Side-chain replacements in a minibinder against a Vibrionales orphan protein

The target was an orphan protein from Vibrionales, possibly a single domain of it.

Target sequence: MKRRKDIFNAFFKAQDRFQLAAPSGFEPDVIHDYIHWGMVLSSSYEHEAEDENLLLCELFLRQVYFHLLEAIQDPTRTRTFRRVCLDSVHTPLFCLKRYYYQFEHGDVKFLQLQQQLRLIQTFLD

Starting binder sequence: SNLTKEEIEELLEEVDEGFELIEESAEIAKEYAFDPENSPTFQEVAAEHRVDLEELRKKLEAM

A model of the two together, with the target as the first chain:
Amino acid sequence: MKRRKDIFNAFFKAQDRFQLAAPSGFEPDVIHDYIHWGMVLSSSYEHEAEDENLLLCELFLRQVYFHLLEAIQDPTRTRTFRRVCLDSVHTPLFCLKRYYYQFEHGDVKFLQLQQQLRLIQTFLD
Amino acid sequence: SNLTKEEIEELLEEVDEGFELIEESAEIAKEYAFDPENSPTFQEVAAEHRVDLEELRKKLEAM
């Protein structure tokens, strides 16, 4: 569908910008844009959506989450970029919680994902 | 368990639909220039779903 294609294009453009060196002063714009399009794409596949596909819903939530975790730990990123990623990671994490808690034993999977962030925060002090 | 024959048959159909969803998701990814074979996240998600589906199928077939 044409609307779906536009969302995919926006998502991958935002992802590409996220993977590059963000211009100084534009770190929040790049990071929040990636999170935004990831959440839009993921929600287009959620339960009871017109084109429901829970596997893709899960996939895009996890991809955004892990890209943020990777960036937080990446010493080649500026301090500002890593800080904004850390401050913003709660958004995809909350969406992952909502996604997994709809399933029996989904709390176990969610807690495993949350623990990965907790370990990173422990190393940052 | 107290599942009827009809309920078991419906759940087996859902298992089959689950396997089809994994393949459909891979085709959607390829269509939008997202290569699932080179995506560790896609491979991990798909593998977890396959394990769950296989476990469910085995339980239903044993009933």
């Amino acid at each position: 569908m044409k609307r779906r294609k536009d969302i995919f294009n926006a998502f991958f453009k935002a992802q590409d910008r996220f993977q590059l060196a963000a211009p100084s002063g534009f770190e929040p714009d790049v990071i929040h844009d990636y999170i935004h399009w990831g959440m839009v794409l993921s929600s287009s596949y959620e339960h009871e959506a017109e084109d429901e596909n829970l596997l893709l819903c899960e996939l895009f939530l996890r991809q955004v989450y892990f890209h943020l975790l990777e960036a937080i730990q990446d010493p080649t990123r500026t301090r500002t970029f890593r800080r904004v990623c850390l401050d913003s990671v709660h958004t995809p994490l909350f969406c992952l919680k909502r996604y997994y808690y709809q399933f029996e034993h989904g709390d176990v999977k969610f807690l495993q994902l949350q623990q990965q962030l907790r370990l990173i925060q422990t190393f940052l002090d | 368990s107290n599942l009827t024959k009809e309920e078991i048959e419906e759940l087996l159909e859902e298992v089959d639909e689950g396997f089809e969803l994994i393949e459909e998701s891979a085709e959607i990814a390829k269509e939008y220039a997202f290569d699932p074979e080179n995506s560790p996240t896609f491979q991990e998600v798909a593998a977890e779903h396959r394990v769950d589906l296989e476990e469910l199928r085995k339980k239903l077939e044993a009933m």

None of these binders was made or tested, and all structures and binding effects are computed predictions.

Variant 1. Replacing two residues in the binder's first helix, Leu21Ile and Ser25Asn, gave a far poorer predicted binder than the starting design. Leu21 had rested against the target's Asn53, while Ser25 had hydrogen-bonded to Asn53 and touched Leu56. The variant could not be placed reliably on the target. Asparagine may have been too large for the serine's niche, but either replacement could have been responsible.

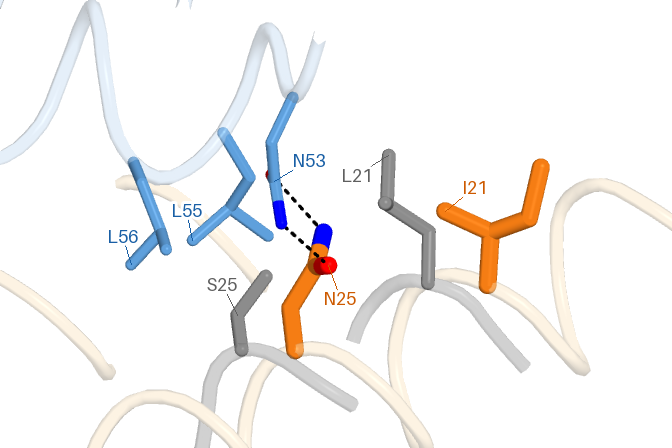
Leu21Ile and Ser25Asn near target Asn53, Leu55 and Leu56, with old side chains gray, new ones orange and target residues blue. In every panel, a dashed line is a polar contact in that particular model; only those that persist from model to model count as bonds in the text.

Variant 2. With Ser39Asn and Val45Gln, the binder was a much poorer predicted binder than the start, and its position became uncertain. Loop residue Ser39 had only grazed the target's Gln63, whereas Val45, in the second helix, had lain against Leu55, Leu59 and Arg62. Putting a polar amide against two leucines seemed the likelier problem, although it was not tested alone.

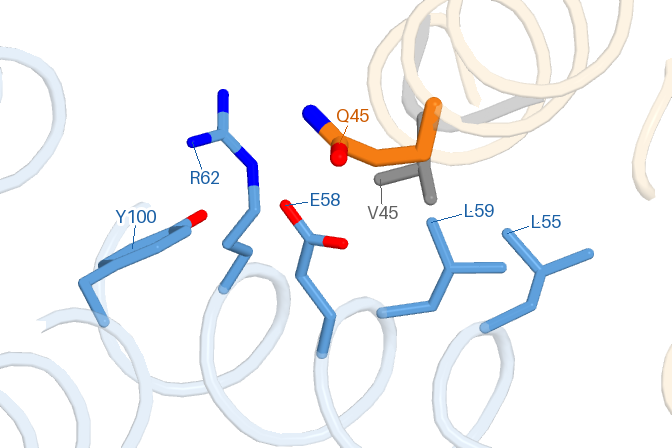
Val45Gln beside target Leu55, Glu58, Leu59 and Arg62.

Variant 3. Leu21Asn and Val45Ile together produced a far better predicted binder, which became the current lead. Asn21 gave up the leucine's contact with the target's Asn53. Ile45 kept the valine's partners and also reached Glu58, while the binder's Ser25 gained contact with target Leu55, and its Phe34 with Phe60. Isoleucine is branched like valine but one carbon larger, so it may have filled the site more snugly, though the credit belonged to the pair.

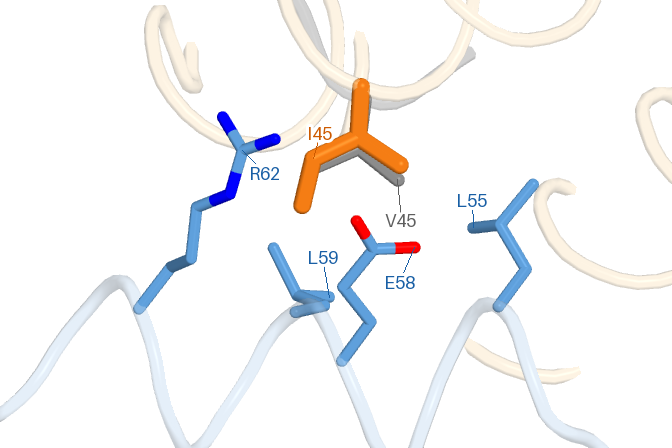
Val45Ile among target Leu55, Glu58, Leu59 and Arg62.

Variant 4. The combination of Ser25Pro and Phe34Met was a far poorer predicted binder than the current lead. No dependable binding arrangement emerged. Proline tends to disrupt helices and lacks the hydroxyl that Ser25 could offer the target's Asn53. Methionine put a flexible chain in the loop where a flat ring had met target Phe12, Leu59 and Phe60. Either change might have been enough.

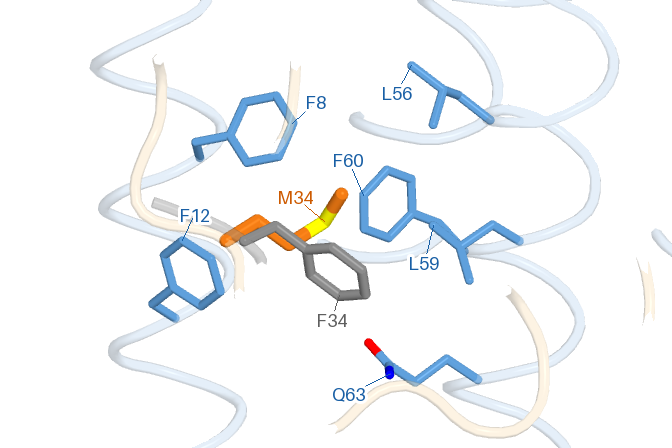
Phe34Met near target Phe12, Leu59 and Phe60, with the variant laid onto the earlier design's pose.

Variant 5. Glu48His alone made a much poorer predicted binder, with no trustworthy placement on the target. Glu48, in the second helix, had formed salt bridges with the target's Arg62 and Lys109, despite lying near the similarly charged Glu58. Histidine is mostly neutral, so the result suggested that attraction to the two basic residues outweighed that repulsion.

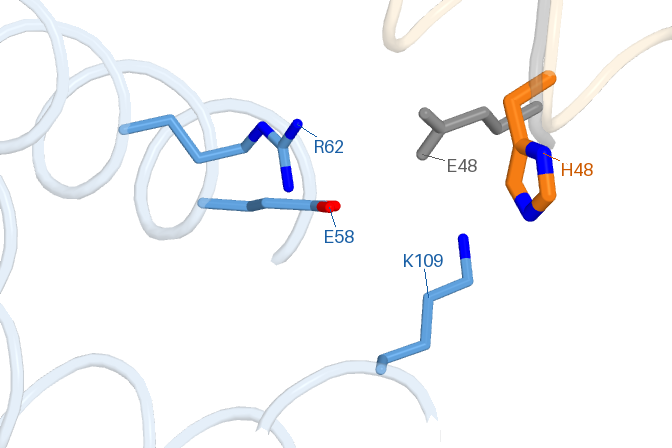
Glu48His near target Glu58, Arg62 and Lys109.

Variant 6. Leu11Gly with His49Arg yielded a better predicted binder and became the current lead. Position 11, in the first helix, had no consistent target contact before or after. At position 49, in the second helix, arginine kept the histidine's contact with target Leu55, turned its hydrogen bond to Glu58 into a salt bridge, and added a hydrogen bond to Tyr99. Its length and positive charge probably explained the gain, although the glycine's effect was not separated out.

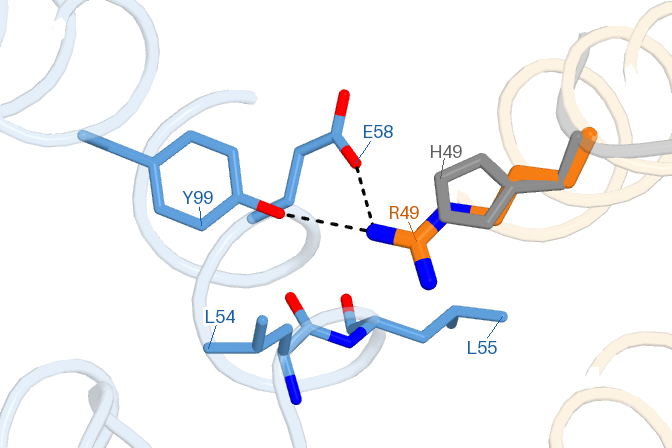
His49Arg beside target Leu55, Glu58 and Tyr99.

Variant 7. A poorer predicted binder resulted from Arg49Gln. Glutamine only brushed the target's Leu55 and Glu58, and both the salt bridge and the hydrogen bond to Tyr99 disappeared. This single replacement suggested that polarity was not sufficient here without arginine's reach and charge.

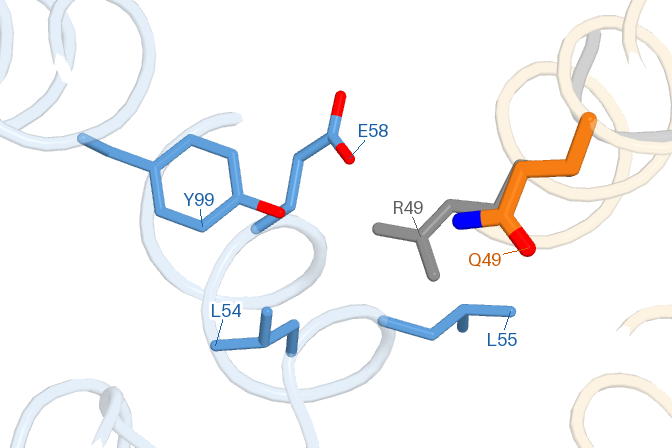
Arg49Gln beside target Leu55, Glu58 and Tyr99.

Variant 8. Introducing Phe34Asn and Glu44Gln left a far poorer predicted binder. Asn34 abandoned the target's Phe12, Leu59 and Phe60, forming backbone hydrogen bonds with Gln63 and His67 instead. Gln44, in the second helix, lost the glutamate's salt bridge to target Arg62. The binder shifted, also separating its Tyr32 from target Arg4 and breaking its Glu48 and Arg49 salt bridges to Arg62 and Glu58, respectively. The new hydrogen bonds apparently could not offset these losses.

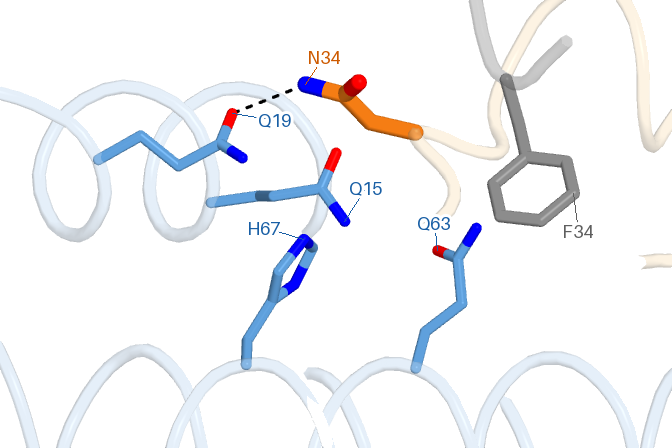
Phe34Asn near target Gln63 and His67, with the old binder laid onto the new pose.

Variant 9. Tyr32Leu, in the first helix, was a much poorer predicted binder. Tyrosine had spanned the target's Arg4, Lys5 and Phe8, but leucine reached only Phe8, and the binder's Ile22 also lost contact with target Leu55. A flat ring can lie along the carbon chains of arginine and lysine as well as against another ring, which may explain why hydrophobicity alone fell short.

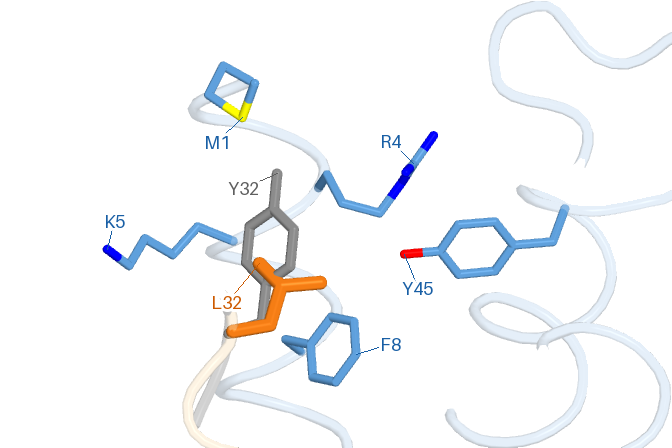
Tyr32Leu near target Arg4, Lys5 and Phe8.

Variant 10. Pairing Ser25Asn with Glu44Asp gave a far poorer predicted binder whose position could not be established. Ser25 had fitted among the target's Asn53, Leu55 and Leu56, where asparagine would need more room. Aspartate kept the charge of Glu44 but may have been too short to reach target Arg62. Both variants containing Asn25 had now fared badly, though each carried a second replacement.

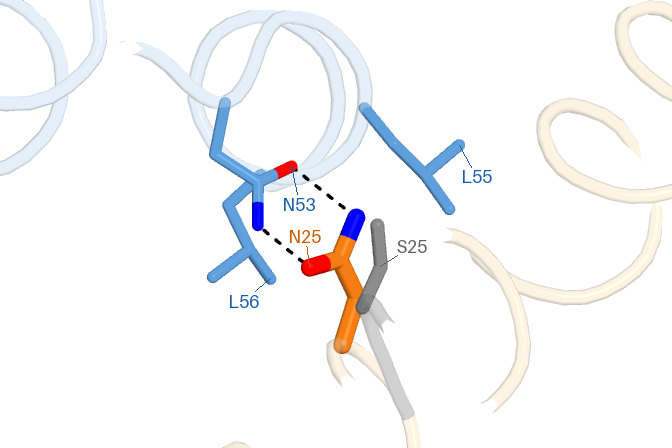
Ser25Asn beside target Asn53, Leu55 and Leu56.

Variant 11. The variant carrying Tyr32Arg and Ile45Ala was also a far poorer predicted binder, and it lacked a convincing bound structure. Arginine introduced positive charge where tyrosine had met the target's positive Arg4 and Lys5. Alanine removed most of the side chain that had covered target Leu55 and Leu59. Repulsion and an unfilled space were both plausible causes.

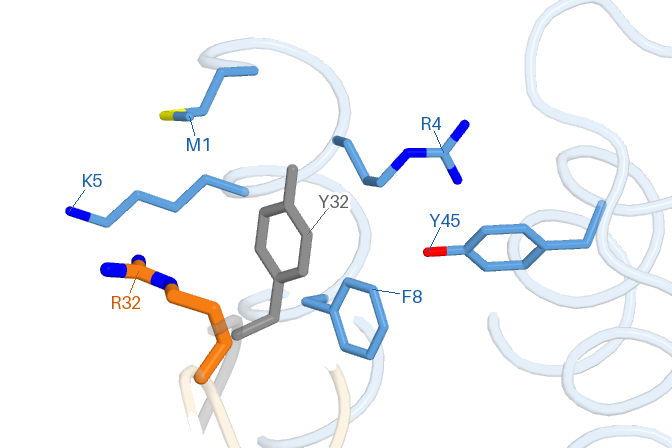
Tyr32Arg near target Arg4, Lys5 and Phe8, with the variant laid onto the earlier design's pose.

Variant 12. On its own, Arg49Ile produced a much poorer predicted binder. Isoleucine still lay against the target's Leu55 but could form neither the salt bridge to Glu58 nor the hydrogen bond to Tyr99. Together with the glutamine result, this implied that arginine's charged tip mattered more than its nonpolar stem.

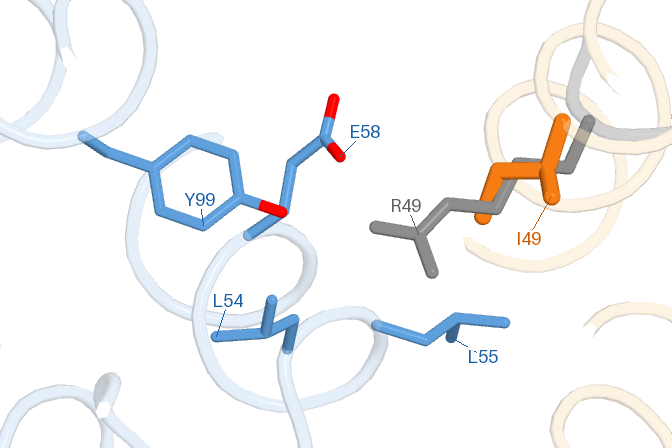
Arg49Ile beside target Leu55, Glu58 and Tyr99.

Variant 13. Phe34Asp turned the current lead into a far poorer predicted binder, for which no reliable placement was found. The ring had nestled against the target's Phe12, Leu59 and Phe60. A small, charged aspartate would cover little of that oily surface and be costly to withdraw from water, which probably accounted for the decline.

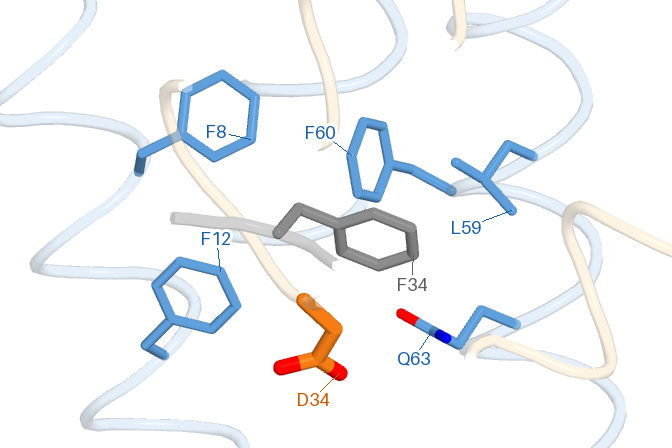
Phe34Asp near target Phe12, Leu59 and Phe60, with the variant laid onto the earlier design's pose.

Variant 14. Making Ile45Val and Arg49Asn together resulted in a much poorer predicted binder. Valine touched the same target residues as isoleucine, though with less bulk. Asn49 kept contact with the target's Leu55, but offered Glu58 only a hydrogen bond and did not reach Tyr99. Losing the arginine was a likely cause, given the single replacements at that position, and looser packing by valine may have contributed.

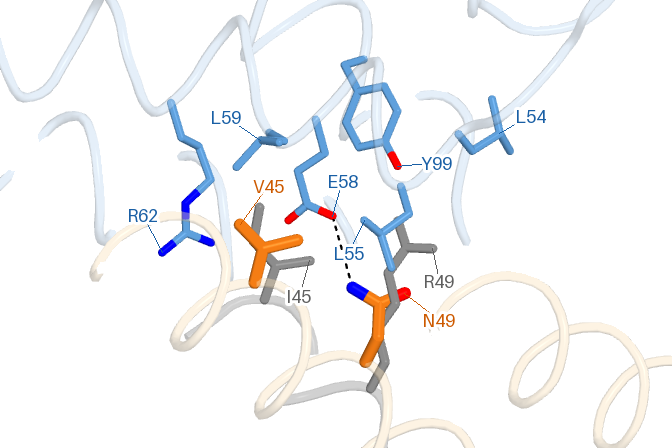
Ile45Val and Arg49Asn near target Leu55, Glu58, Leu59, Arg62 and Tyr99.

Variant 15. Thr41Tyr and Ile45Met, both in the second helix, gave a far poorer predicted binder. Thr41 had touched the target's Leu59, Arg62 and Gln63, whereas tyrosine kept only Gln63 and extended to Phe66. Methionine retained the isoleucine's partners, but the binder's Ile22 and Ser25 both lost contact with target Leu55. The larger or longer side chains may have kept the binder from seating closely.

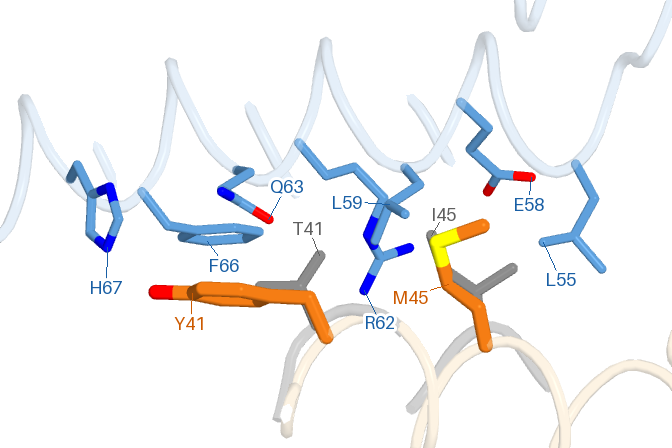
Thr41Tyr and Ile45Met near target Leu55, Leu59, Arg62, Gln63 and Phe66.

Variant 16. Ala29Leu, in the first helix, made a better predicted binder and was kept in the current lead. Alanine had scarcely reached the target's Leu56, but leucine settled against Leu56, Leu59 and Phe60. The binder's Phe34 also gained contact with target Gln63. The added carbons apparently filled spare room over a hydrophobic patch without displacing neighboring contacts.

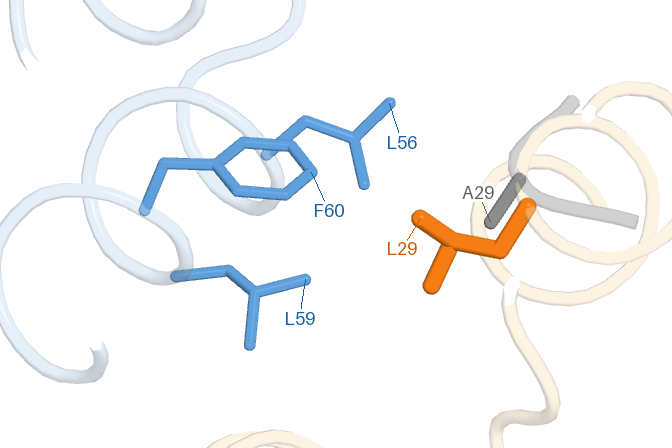
Ala29Leu beside target Leu56, Leu59 and Phe60.

Variant 17. Tyr32His with Phe34Tyr was about as good a predicted binder as the current lead, which stayed in place. His32 held on to the target's Arg4 and Phe8 but lost Lys5. Tyr34 preserved the phenylalanine's contacts and added a hydrogen bond to target Gln63. Keeping aromatic rings at both positions seemed to be tolerated, although a loss at one could have masked a gain at the other.

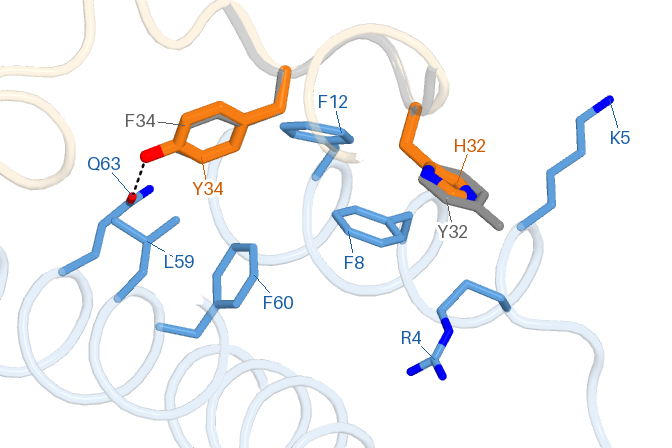
Tyr32His and Phe34Tyr near target Arg4, Lys5, Phe8, Phe12, Leu59, Phe60 and Gln63.

Variant 18. The replacements Ile22Phe and Glu48Val gave a poorer predicted binder. Phe22, in the first helix, met the target's Leu55 as isoleucine had. Val48 lost the salt bridges to target Arg62 and Lys109 and only skimmed the latter. The binder's Asp52 picked up a salt bridge to Lys109, and its Thr41 a hydrogen bond to Gln63, which may have made the decline milder than with Glu48His.

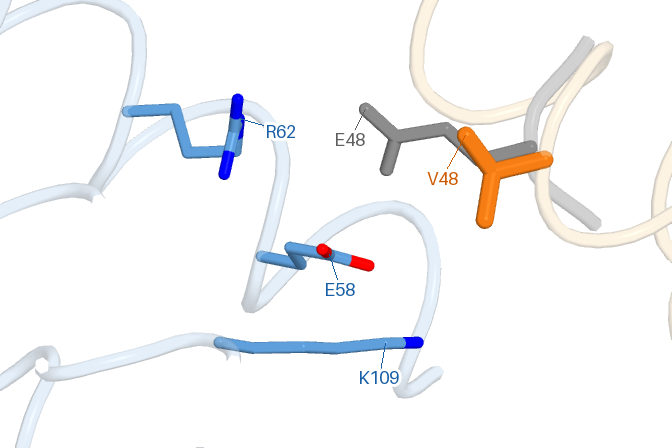
Glu48Val near target Glu58, Arg62 and Lys109.

The best design overall was variant 16, a far better predicted binder than the start, with a confidently modelled interface. It carried Leu11Gly, Leu21Asn, Ala29Leu, Val45Ile and His49Arg. In this model, its Asn21 hydrogen-bonded to the target's Asn53.

Final binder sequence: SNLTKEEIEEGLEEVDEGFENIEESAEILKEYAFDPENSPTFQEIAAERRVDLEELRKKLEAM

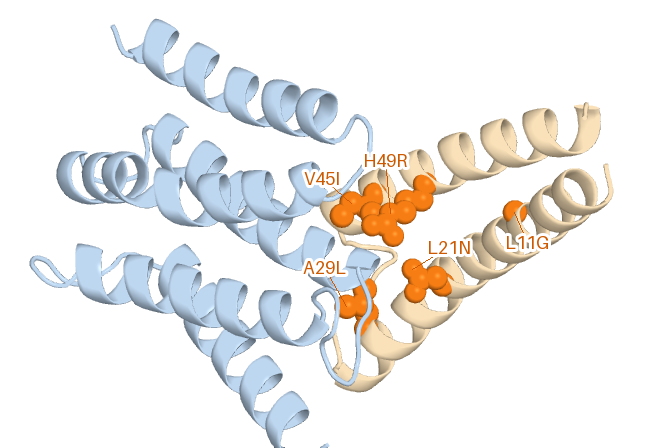
The whole final complex, with the target pale blue, the binder pale orange and side chains that differ from the start shown as orange spheres.

The predictions favored close nonpolar cover of the target's Leu55, Leu56, Leu59 and Phe60. The binder supplied this through Leu29 and Ile45, supported by Ile22, Ile28 and Phe42. They also favored aromatic rings at binder position 32, against target Arg4 and Phe8, and at position 34, against Phe12, Leu59 and Phe60. Small polar residues seemed to suit binder positions 25 and 41, although these were changed only alongside others.

Around that core, the predictions favored complementary charges: binder Arg49 facing target Glu58 and Tyr99, Glu48 facing Arg62 and Lys109, and probably Glu44 facing Arg62. They argued most clearly against neutralizing binder positions 48 or 49 and against removing the rings at 32 or 34. With less certainty, they disfavored asparagine or proline at 25, a bulky ring at 41, and a tiny, polar or long flexible side chain at 45.